Designing a minibinder for ribosomal RNA large subunit methyltransferase H

The target is ribosomal RNA large subunit methyltransferase H from Cyanobacteriota.

Target sequence: MQGVKARIIAVGKIKKKWIAAGVNEYLKRLPRMEIQEIKDTGKEKEAEKILAMLKQYDNLIVLSEDGEMFDSIELSQLLNQEMAQDVVFAIGGQDGVSETLKQSARRVLSLSRLTFPHELARLILVEQIYRAQTIINHQSYHR

Starting binder sequence: SPDSPGFRLSGAKQTQLLYFVSKHRERLGRSGSPIAQEIKRVAEEAIANRKDDEKLNRLLRRVLRLLARSSDPEFRAMAERIRAQ

Structure prediction before any mutation:
Amino acid sequence: MQGVKARIIAVGKIKKKWIAAGVNEYLKRLPRMEIQEIKDTGKEKEAEKILAMLKQYDNLIVLSEDGEMFDSIELSQLLNQEMAQDVVFAIGGQDGVSETLKQSARRVLSLSRLTFPHELARLILVEQIYRAQTIINHQSYHR
Amino acid sequence: SPDSPGFRLSGAKQTQLLYFVSKHRERLGRSGSPIAQEIKRVAEEAIANRKDDEKLNRLLRRVLRLLARSSDPEFRAMAERIRAQ
Repeated sequence: MQGVKARIIAVGKIKKKWIAAGVNEYLKRLPRMEIQEIKDTGKEKEAEKILAMLKQYDNLIVLSEDGEMFDSIELSQLLNQEMAQDVVFAIGGQDGVSETLKQSARRVLSLSRLTFPHELARLILVEQIYRAQTIINHQSYHR
Repeated sequence: SPDSPGFRLSGAKQTQLLYFVSKHRERLGRSGSPIAQEIKRVAEEAIANRKDDEKLNRLLRRVLRLLARSSDPEFRAMAERIRAQ
């Protein structure tokens, strides 16, 4: 079974060890996932950095509280496209992402109506990508 | 070729064009140039329709052509960068 291919570009380092451990545990099961951390330099500089890190066939998806809601099946469909370009998720820092970056993204999605700290949002996203992989591969994780 | 009916902009090129026009929206709005006003109009339509693959590609190809024809050297340079990739 092939793993889901995606990248996460995230602002800031994970400081809480339990969150870092959780992210690493899911990454062991996501062999084609990559997380790239960038420095917290403010929304505008972060947006320019994220844009510069995109490769030719990357599709940018921005995570923001004001984004469109989605469920785990929808996420699996987004990631399960044989002809789809590579998916790149952007997660902002404590102050979120710039409006300009949101307007440049293919999709702006929200993880929840609830507000999460940015480190926890990163863990949640990685777990949801793993869940999407299990849905794509018909594994009995998602219920 | 960028002008061919079947040409499709890659995801990165679409993002770069959307970012560029969003970044410069005030400058486009202040311009008396008919080309600048058309860039603004088409870019706003592209943002509103970004889930429609065919429409987004068509609108952003038009943005690219308009940028290439602009009297503004920064806009022309952006068009050249996109076309060269």

All the structures and binding outcomes here are computer predictions, not measurements.

1. Problem: Binder K51, in a loop, forms a salt bridge with target E68 and rests against the like-charged target R107. What does K51R do? Solution: Predicted binding is unchanged, so the starting design remains the running best. Arginine makes the same contacts, suggesting that either long, positive side chain serves here.

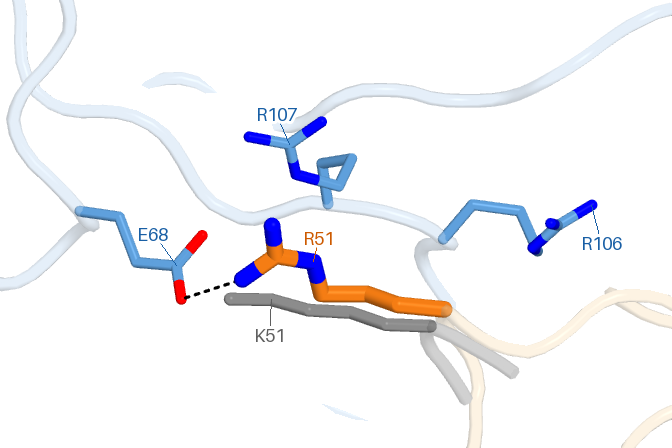
K51R beside target E68, R106 and R107, with the old side chain in gray, the new one in orange and target residues in blue. Throughout, dashed lines are the polar contacts of just the one model drawn; the discussion ignores those that don't recur across predictions.

2. Problem: L18, in the binder's first helix, lies against target S104. How does L18M fare? Solution: The modelled interaction gets stronger, and this mutant becomes the running best. Methionine touches the same serine. Its flexible, unbranched chain may fit more comfortably, though the contacts alone don't explain the gain.

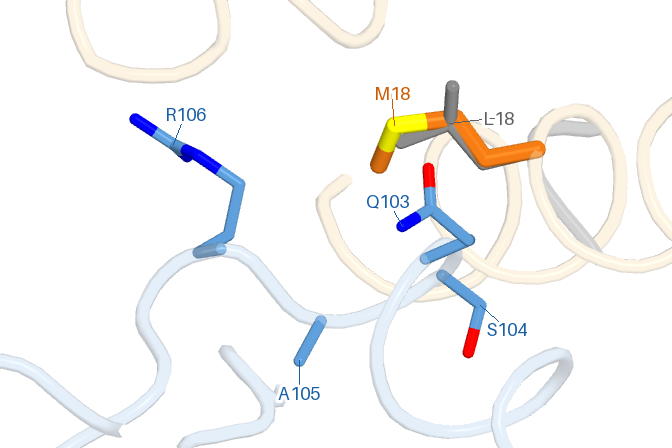
L18M with target Q103, S104, A105 and R106.

3. Problem: E80, in the binder's fourth helix, has no lasting contact with the target. What happens with E80A? Solution: Predicted binding stays about level, and the mutation is dropped. Alanine doesn't reach the target either. Binder I47 picks up a contact with target Q103, to no evident benefit.

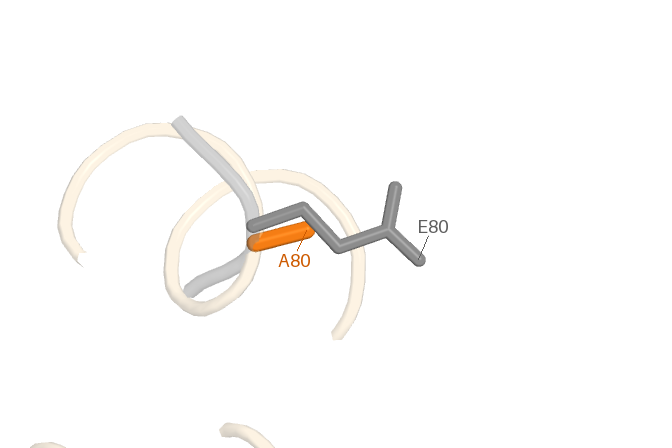
E80A, with no target residue close enough to draw.

4. Problem: A12, in the binder's first helix, touches target Q56 and shares a backbone hydrogen bond with it. What does the larger side chain of A12I do? Solution: The modelled interaction holds steady, so A12 stays. Isoleucine keeps the hydrogen bond and also reaches target L54 and K55. Extra nonpolar contact along this target loop apparently counts for little.

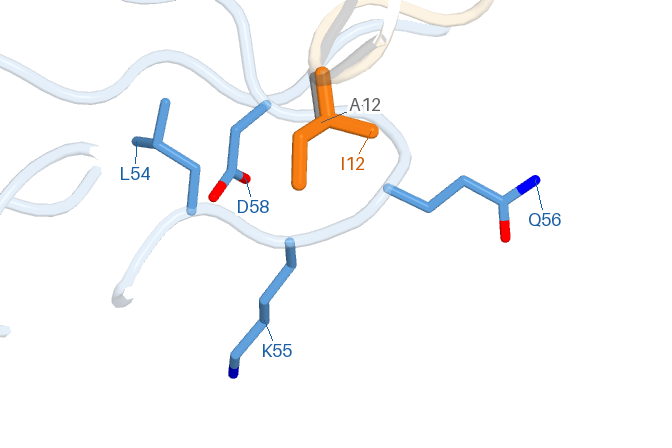
A12I with target L54, K55, Q56 and D58.

5. Problem: L56, in the binder's third helix, leans on target R106. How does L56E, which sets a negative charge beside that arginine, compare? Solution: Predicted binding is sharply reduced, and the mutation is discarded. The salt bridge does form, but binder R50 loses its hydrogen bond to target K102, and binder K51 no longer rests on target R107. Arginine has a long hydrocarbon stem, and covering it with leucine probably matters more than pairing its charge, which binder D53 already does.

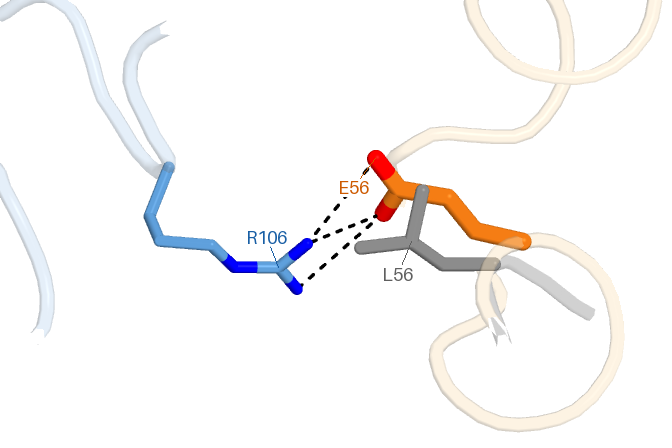
L56E next to target R106.

6. Problem: G11, in the binder's first helix, only grazes target Q56, D58 and N59. What comes of G11N? Solution: Predicted binding is improved, making this mutant the running best. N11 forms hydrogen bonds with the backbone of target Q56 and Y57 and with target Q85, and it sits against target Y57 and D58. Its neighbor S10 gives up a hydrogen bond to target Q56. The trade likely pays because asparagine offers the target loop a polar side chain where glycine has none.

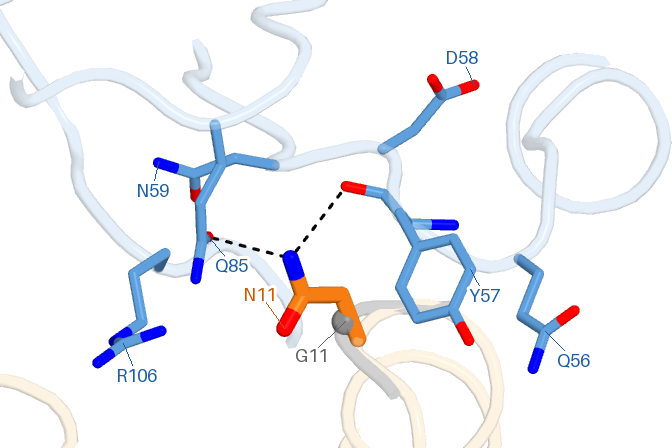
G11N with target Q56, Y57, D58, N59, Q85 and R106.

7. Problem: I47, in the binder's second helix, touches target Q103. What is the effect of I47P? Solution: The modelled interaction gets much weaker, so I47 is retained. Proline hardly reaches target Q103, binder N11 loses its bond to target Q85, and binder K51 loses its packing on target R107. Proline lacks the backbone NH that a helix uses for hydrogen bonding, so it may distort the approach to the loop carrying R50 and K51.

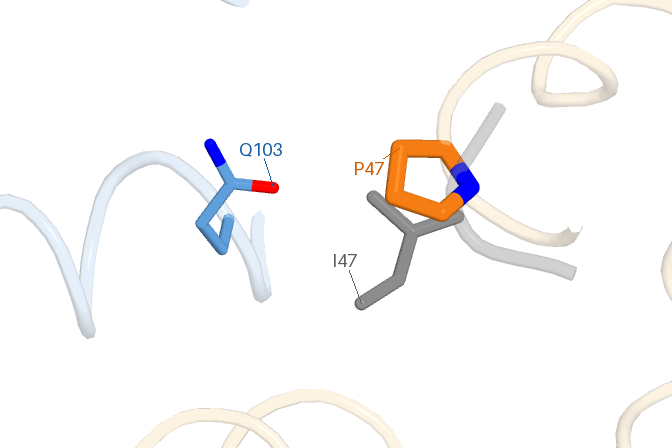
I47P near target Q103.

8. Problem: Binder Y19 lies across target A47, E48, L51, T100 and S104. Binder R50 hydrogen-bonds to the backbone of target K102, Q103, A105 and R106, and binder L56 leans on that same R106. What do Y19M, R50L and L56A do together? Solution: Predicted binding falls steeply, and none is kept. The binder has no reliable placement on the target. Losing an aromatic ring, a hydrogen-bonding side chain and nonpolar bulk could each hurt, but this mutant cannot separate them.

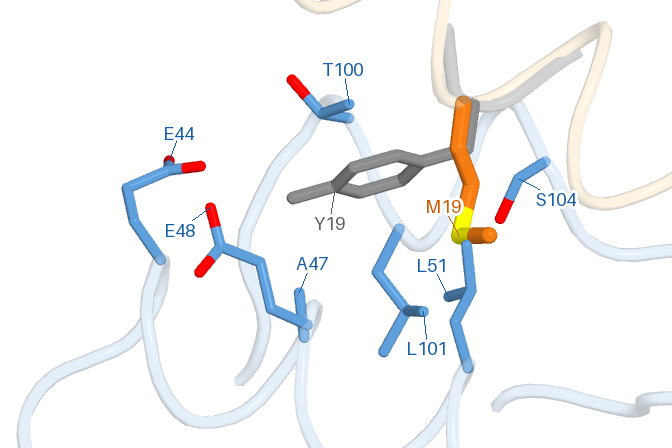
Y19M, overlaid on the running best's pose, with target E44, A47, E48, L51, T100, L101 and S104.

9. Problem: Binder A12 touches target Q56 and bonds to its backbone, while R61 and L64, in the binder's third helix, have no lasting target contacts. How does the combination of A12R, R61K and L64A fare? Solution: The modelled interaction gets stronger, and all three mutations enter the running best. R12 keeps the backbone bond and extends to target L54 and K55, while K61 and A64 remain off the interface. Isoleucine reached the same residues in mutant 4 without a gain, so those contacts don't explain the result, and no single mutation can take the credit.

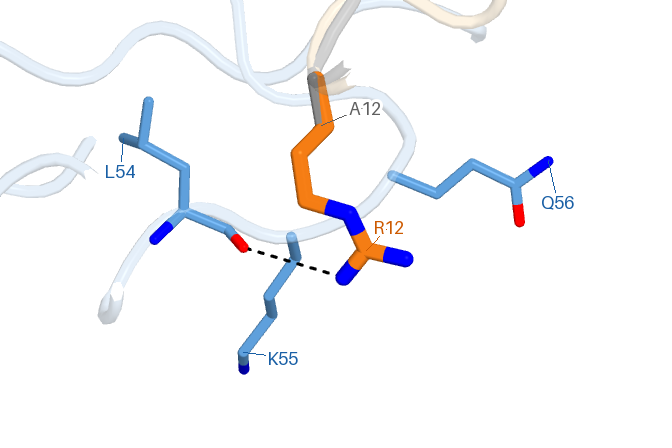
A12R with target L54, K55 and Q56.

10. Problem: Binder K51 still pairs with target E68 and rests on target R107. What does K51R do in the present running best? Solution: Once again predicted binding is unchanged, and lysine stays. Arginine reproduces both contacts, which supports the idea that the two residues are interchangeable here.

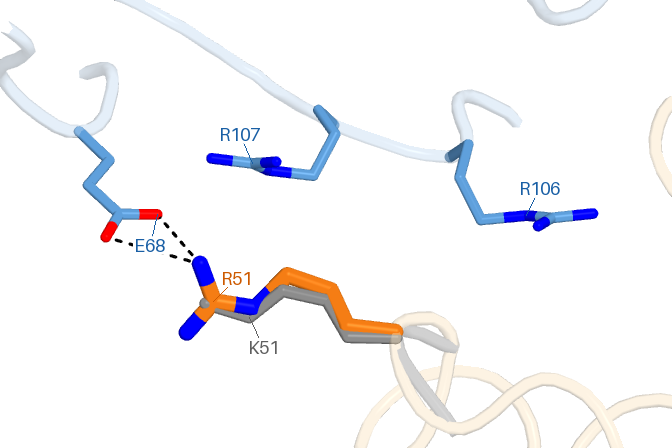
K51R with target E68, R106 and R107.

11. Problem: Y19, in the binder's first helix, now contacts target L51, T100 and S104. What happens when Y19F removes its hydroxyl? Solution: The modelled interaction is about as strong as before, and the mutation is not adopted. Phenylalanine keeps those contacts and also touches target A47, E48 and L101. The ring seems to do the work on this partly nonpolar patch between two target helices.

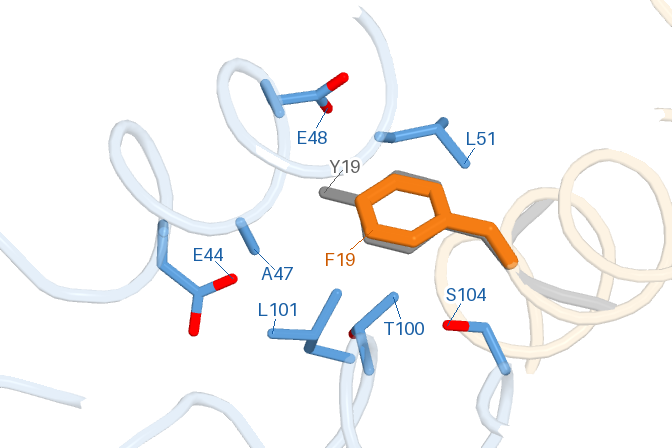
Y19F with target E44, A47, E48, L51, T100, L101 and S104.

12. Problem: From its loop, binder R50 hydrogen-bonds to the backbone of target K102, Q103, A105 and R106, and lies along that arginine. How does R50M compare? Solution: Predicted binding is reduced, so R50 remains. Methionine still touches target R106, but the hydrogen bonds are gone, and new ones from binder S22 and R25 to target Q103 don't make up for them. The end of a helix exposes backbone carbonyls, which likely favor a positive hydrogen-bond donor over a neutral chain.

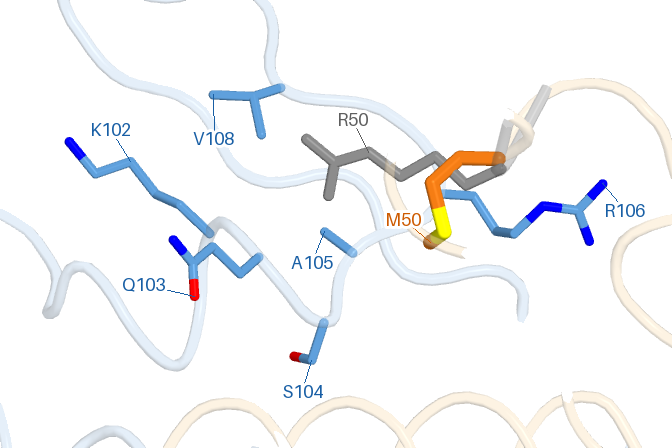
R50M with target K102, Q103, S104, A105, R106 and V108.

13. Problem: The ring of binder Y19 sits against target L51, T100 and S104. What does Y19E do? Solution: The modelled interaction gets far weaker, and the mutant is set aside. No dependable binding arrangement emerges. Glutamate would put a negative charge against target L51 and near target E48, probably a poor substitute for a ring that works equally well as tyrosine or phenylalanine.

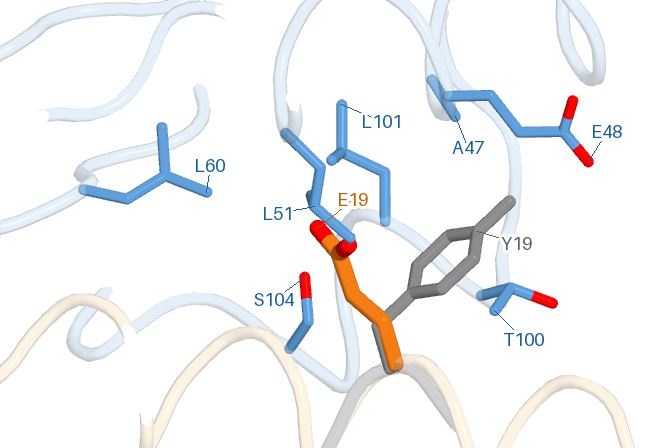
Y19E, overlaid on the running best's pose, with target A47, E48, L51, L60, T100, L101 and S104.

14. Problem: Binder K51 reaches target E68 with its charge and lies against target R107. What is the result of K51V? Solution: Predicted binding drops heavily, and K51 is kept. Valine makes no lasting contact with the target. Since lysine and arginine perform alike, length and positive charge appear to matter here, despite the like charge of target R107 nearby.

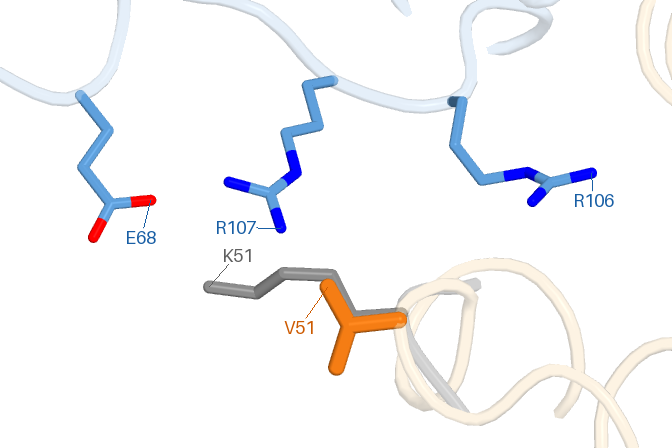
K51V with target E68, R106 and R107.

15. Problem: T15, in the binder's first helix, nestles among target L51, L54 and S104. How does T15Y fare? Solution: Predicted binding is greatly reduced, so threonine stays. Tyrosine touches target L54 and L60 and hydrogen-bonds to the backbone of target D58 and L60, but it leaves target L51 and S104. Binder Y19 also loses target S104, and binder S22 loses target T100. The ring is probably too large for the site and shifts the helix, at a cost the new bonds cannot cover.

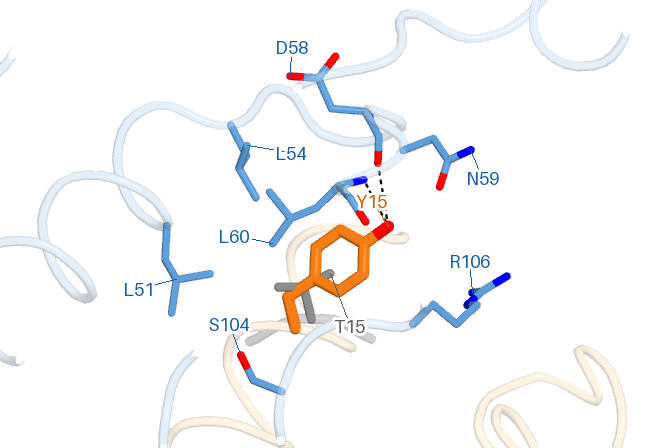
T15Y with target L51, L54, D58, N59, L60, S104 and R106.

16. Problem: Binder R50 bonds to the target backbone at K102, Q103, A105 and R106. What does R50K do? Solution: The modelled interaction is essentially unchanged, and the running best keeps arginine. Lysine preserves those hydrogen bonds and lies against target A105 and R106. Alongside the methionine result, this suggests the site needs a long, positive donor of either kind.

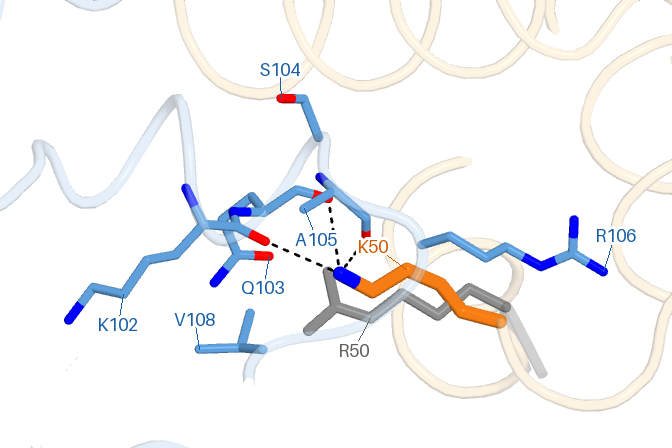
R50K with target K102, Q103, S104, A105, R106 and V108.

17. Problem: Binder N11 bonds to the backbone of target Q56 and Y57, binder R12 lies along target L54, K55 and Q56, and binder R50 holds the target backbone around Q103. What follows from combining N11K, R12S and R50Q? Solution: Predicted binding is much reduced, and all three are dropped. The binder's position on the target becomes uncertain. Altering two separate hydrogen-bonding sites at once may be the cause, but each mutation's share is unknown.

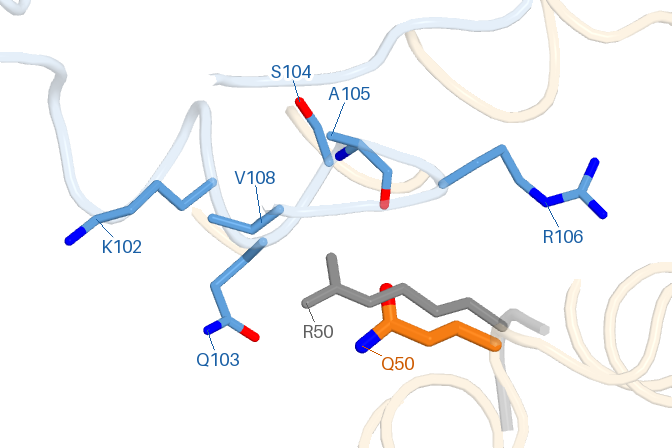
R50Q, overlaid on the running best's pose, with target K102, Q103, S104, A105, R106 and V108.

18. Problem: Binder N11 and R50 hydrogen-bond to the target backbone, around Y57 and Q103 respectively, and binder K51 pairs with target E68. What do N11L, R50Y and K51V do together? Solution: The modelled interaction weakens drastically, leaving the running best as it is. No trustworthy docked structure results. K51V was very costly alone and may account for much of this, while the other two mutations cannot be judged separately.

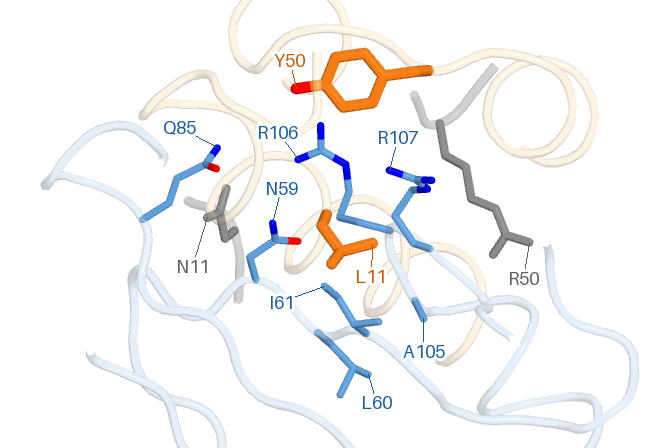
R50Y and N11L, overlaid on the running best's pose, with target N59, L60, I61, Q85, A105, R106 and R107.

19. Problem: Q14, in the binder's first helix, just brushes target R106. What does Q14M do? Solution: Predicted binding stays about the same, and the mutation is not carried forward. Methionine makes equally faint contact, so this position seems to lie at the edge of the interface.

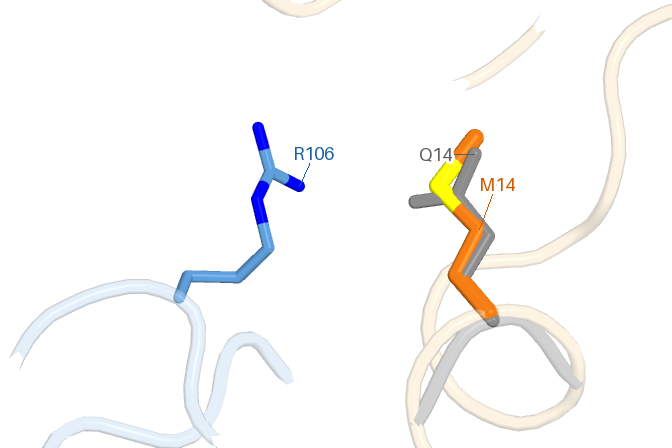
Q14M near target R106.

The overall best is mutant 9, which carries G11N, A12R, L18M, R61K and L64A. Its predicted binding is much stronger than the starting design's, and its interface is modelled with confidence.

Final binder sequence: SPDSPGFRLSNRKQTQLMYFVSKHRERLGRSGSPIAQEIKRVAEEAIANRKDDEKLNRLLKRVARLLARSSDPEFRAMAERIRAQ

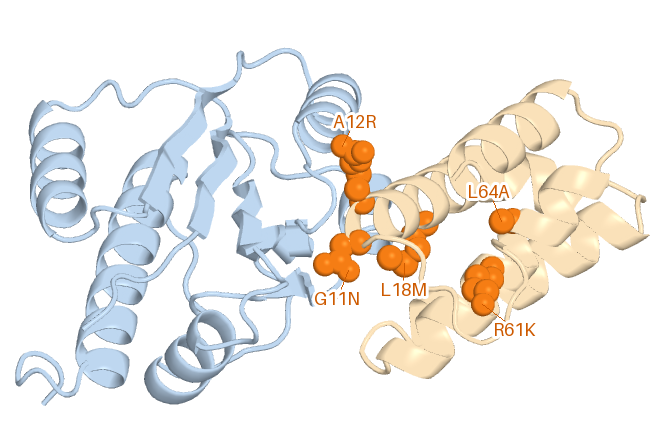
The final complex, with the target in pale blue, the binder in pale orange and the side chains that differ from the start as orange spheres.

So what does this target want? Along the binder's first helix, the predictions favor asparagine over glycine at 11, for bonding to the target loop around Y57, and methionine over leucine at 18, against target S104. They prefer compact threonine to tyrosine at 15, and an aromatic ring at 19, over target L51 and T100. Position 12 accepts several side chains while its backbone bonds to target Q56, and arginine there is favored only in company with K61 and A64.

At the second patch, the predictions favor arginine or lysine at both binder 50 and 51, the first for the target backbone from K102 to A105 and the second for target E68. They also favor leucine at binder 56, against target R106. The salt bridges from binder K23 to target E48 and from binder D53 to target R106 persist, though neither is tested by mutation.

The modelled results argue against glutamate at binder 19 or 56, proline at 47, a bulky ring at 15, and nonpolar replacements at 50 or 51. Here a new salt bridge or hydrogen bond is no guarantee of better predicted binding when it comes at the expense of existing contacts.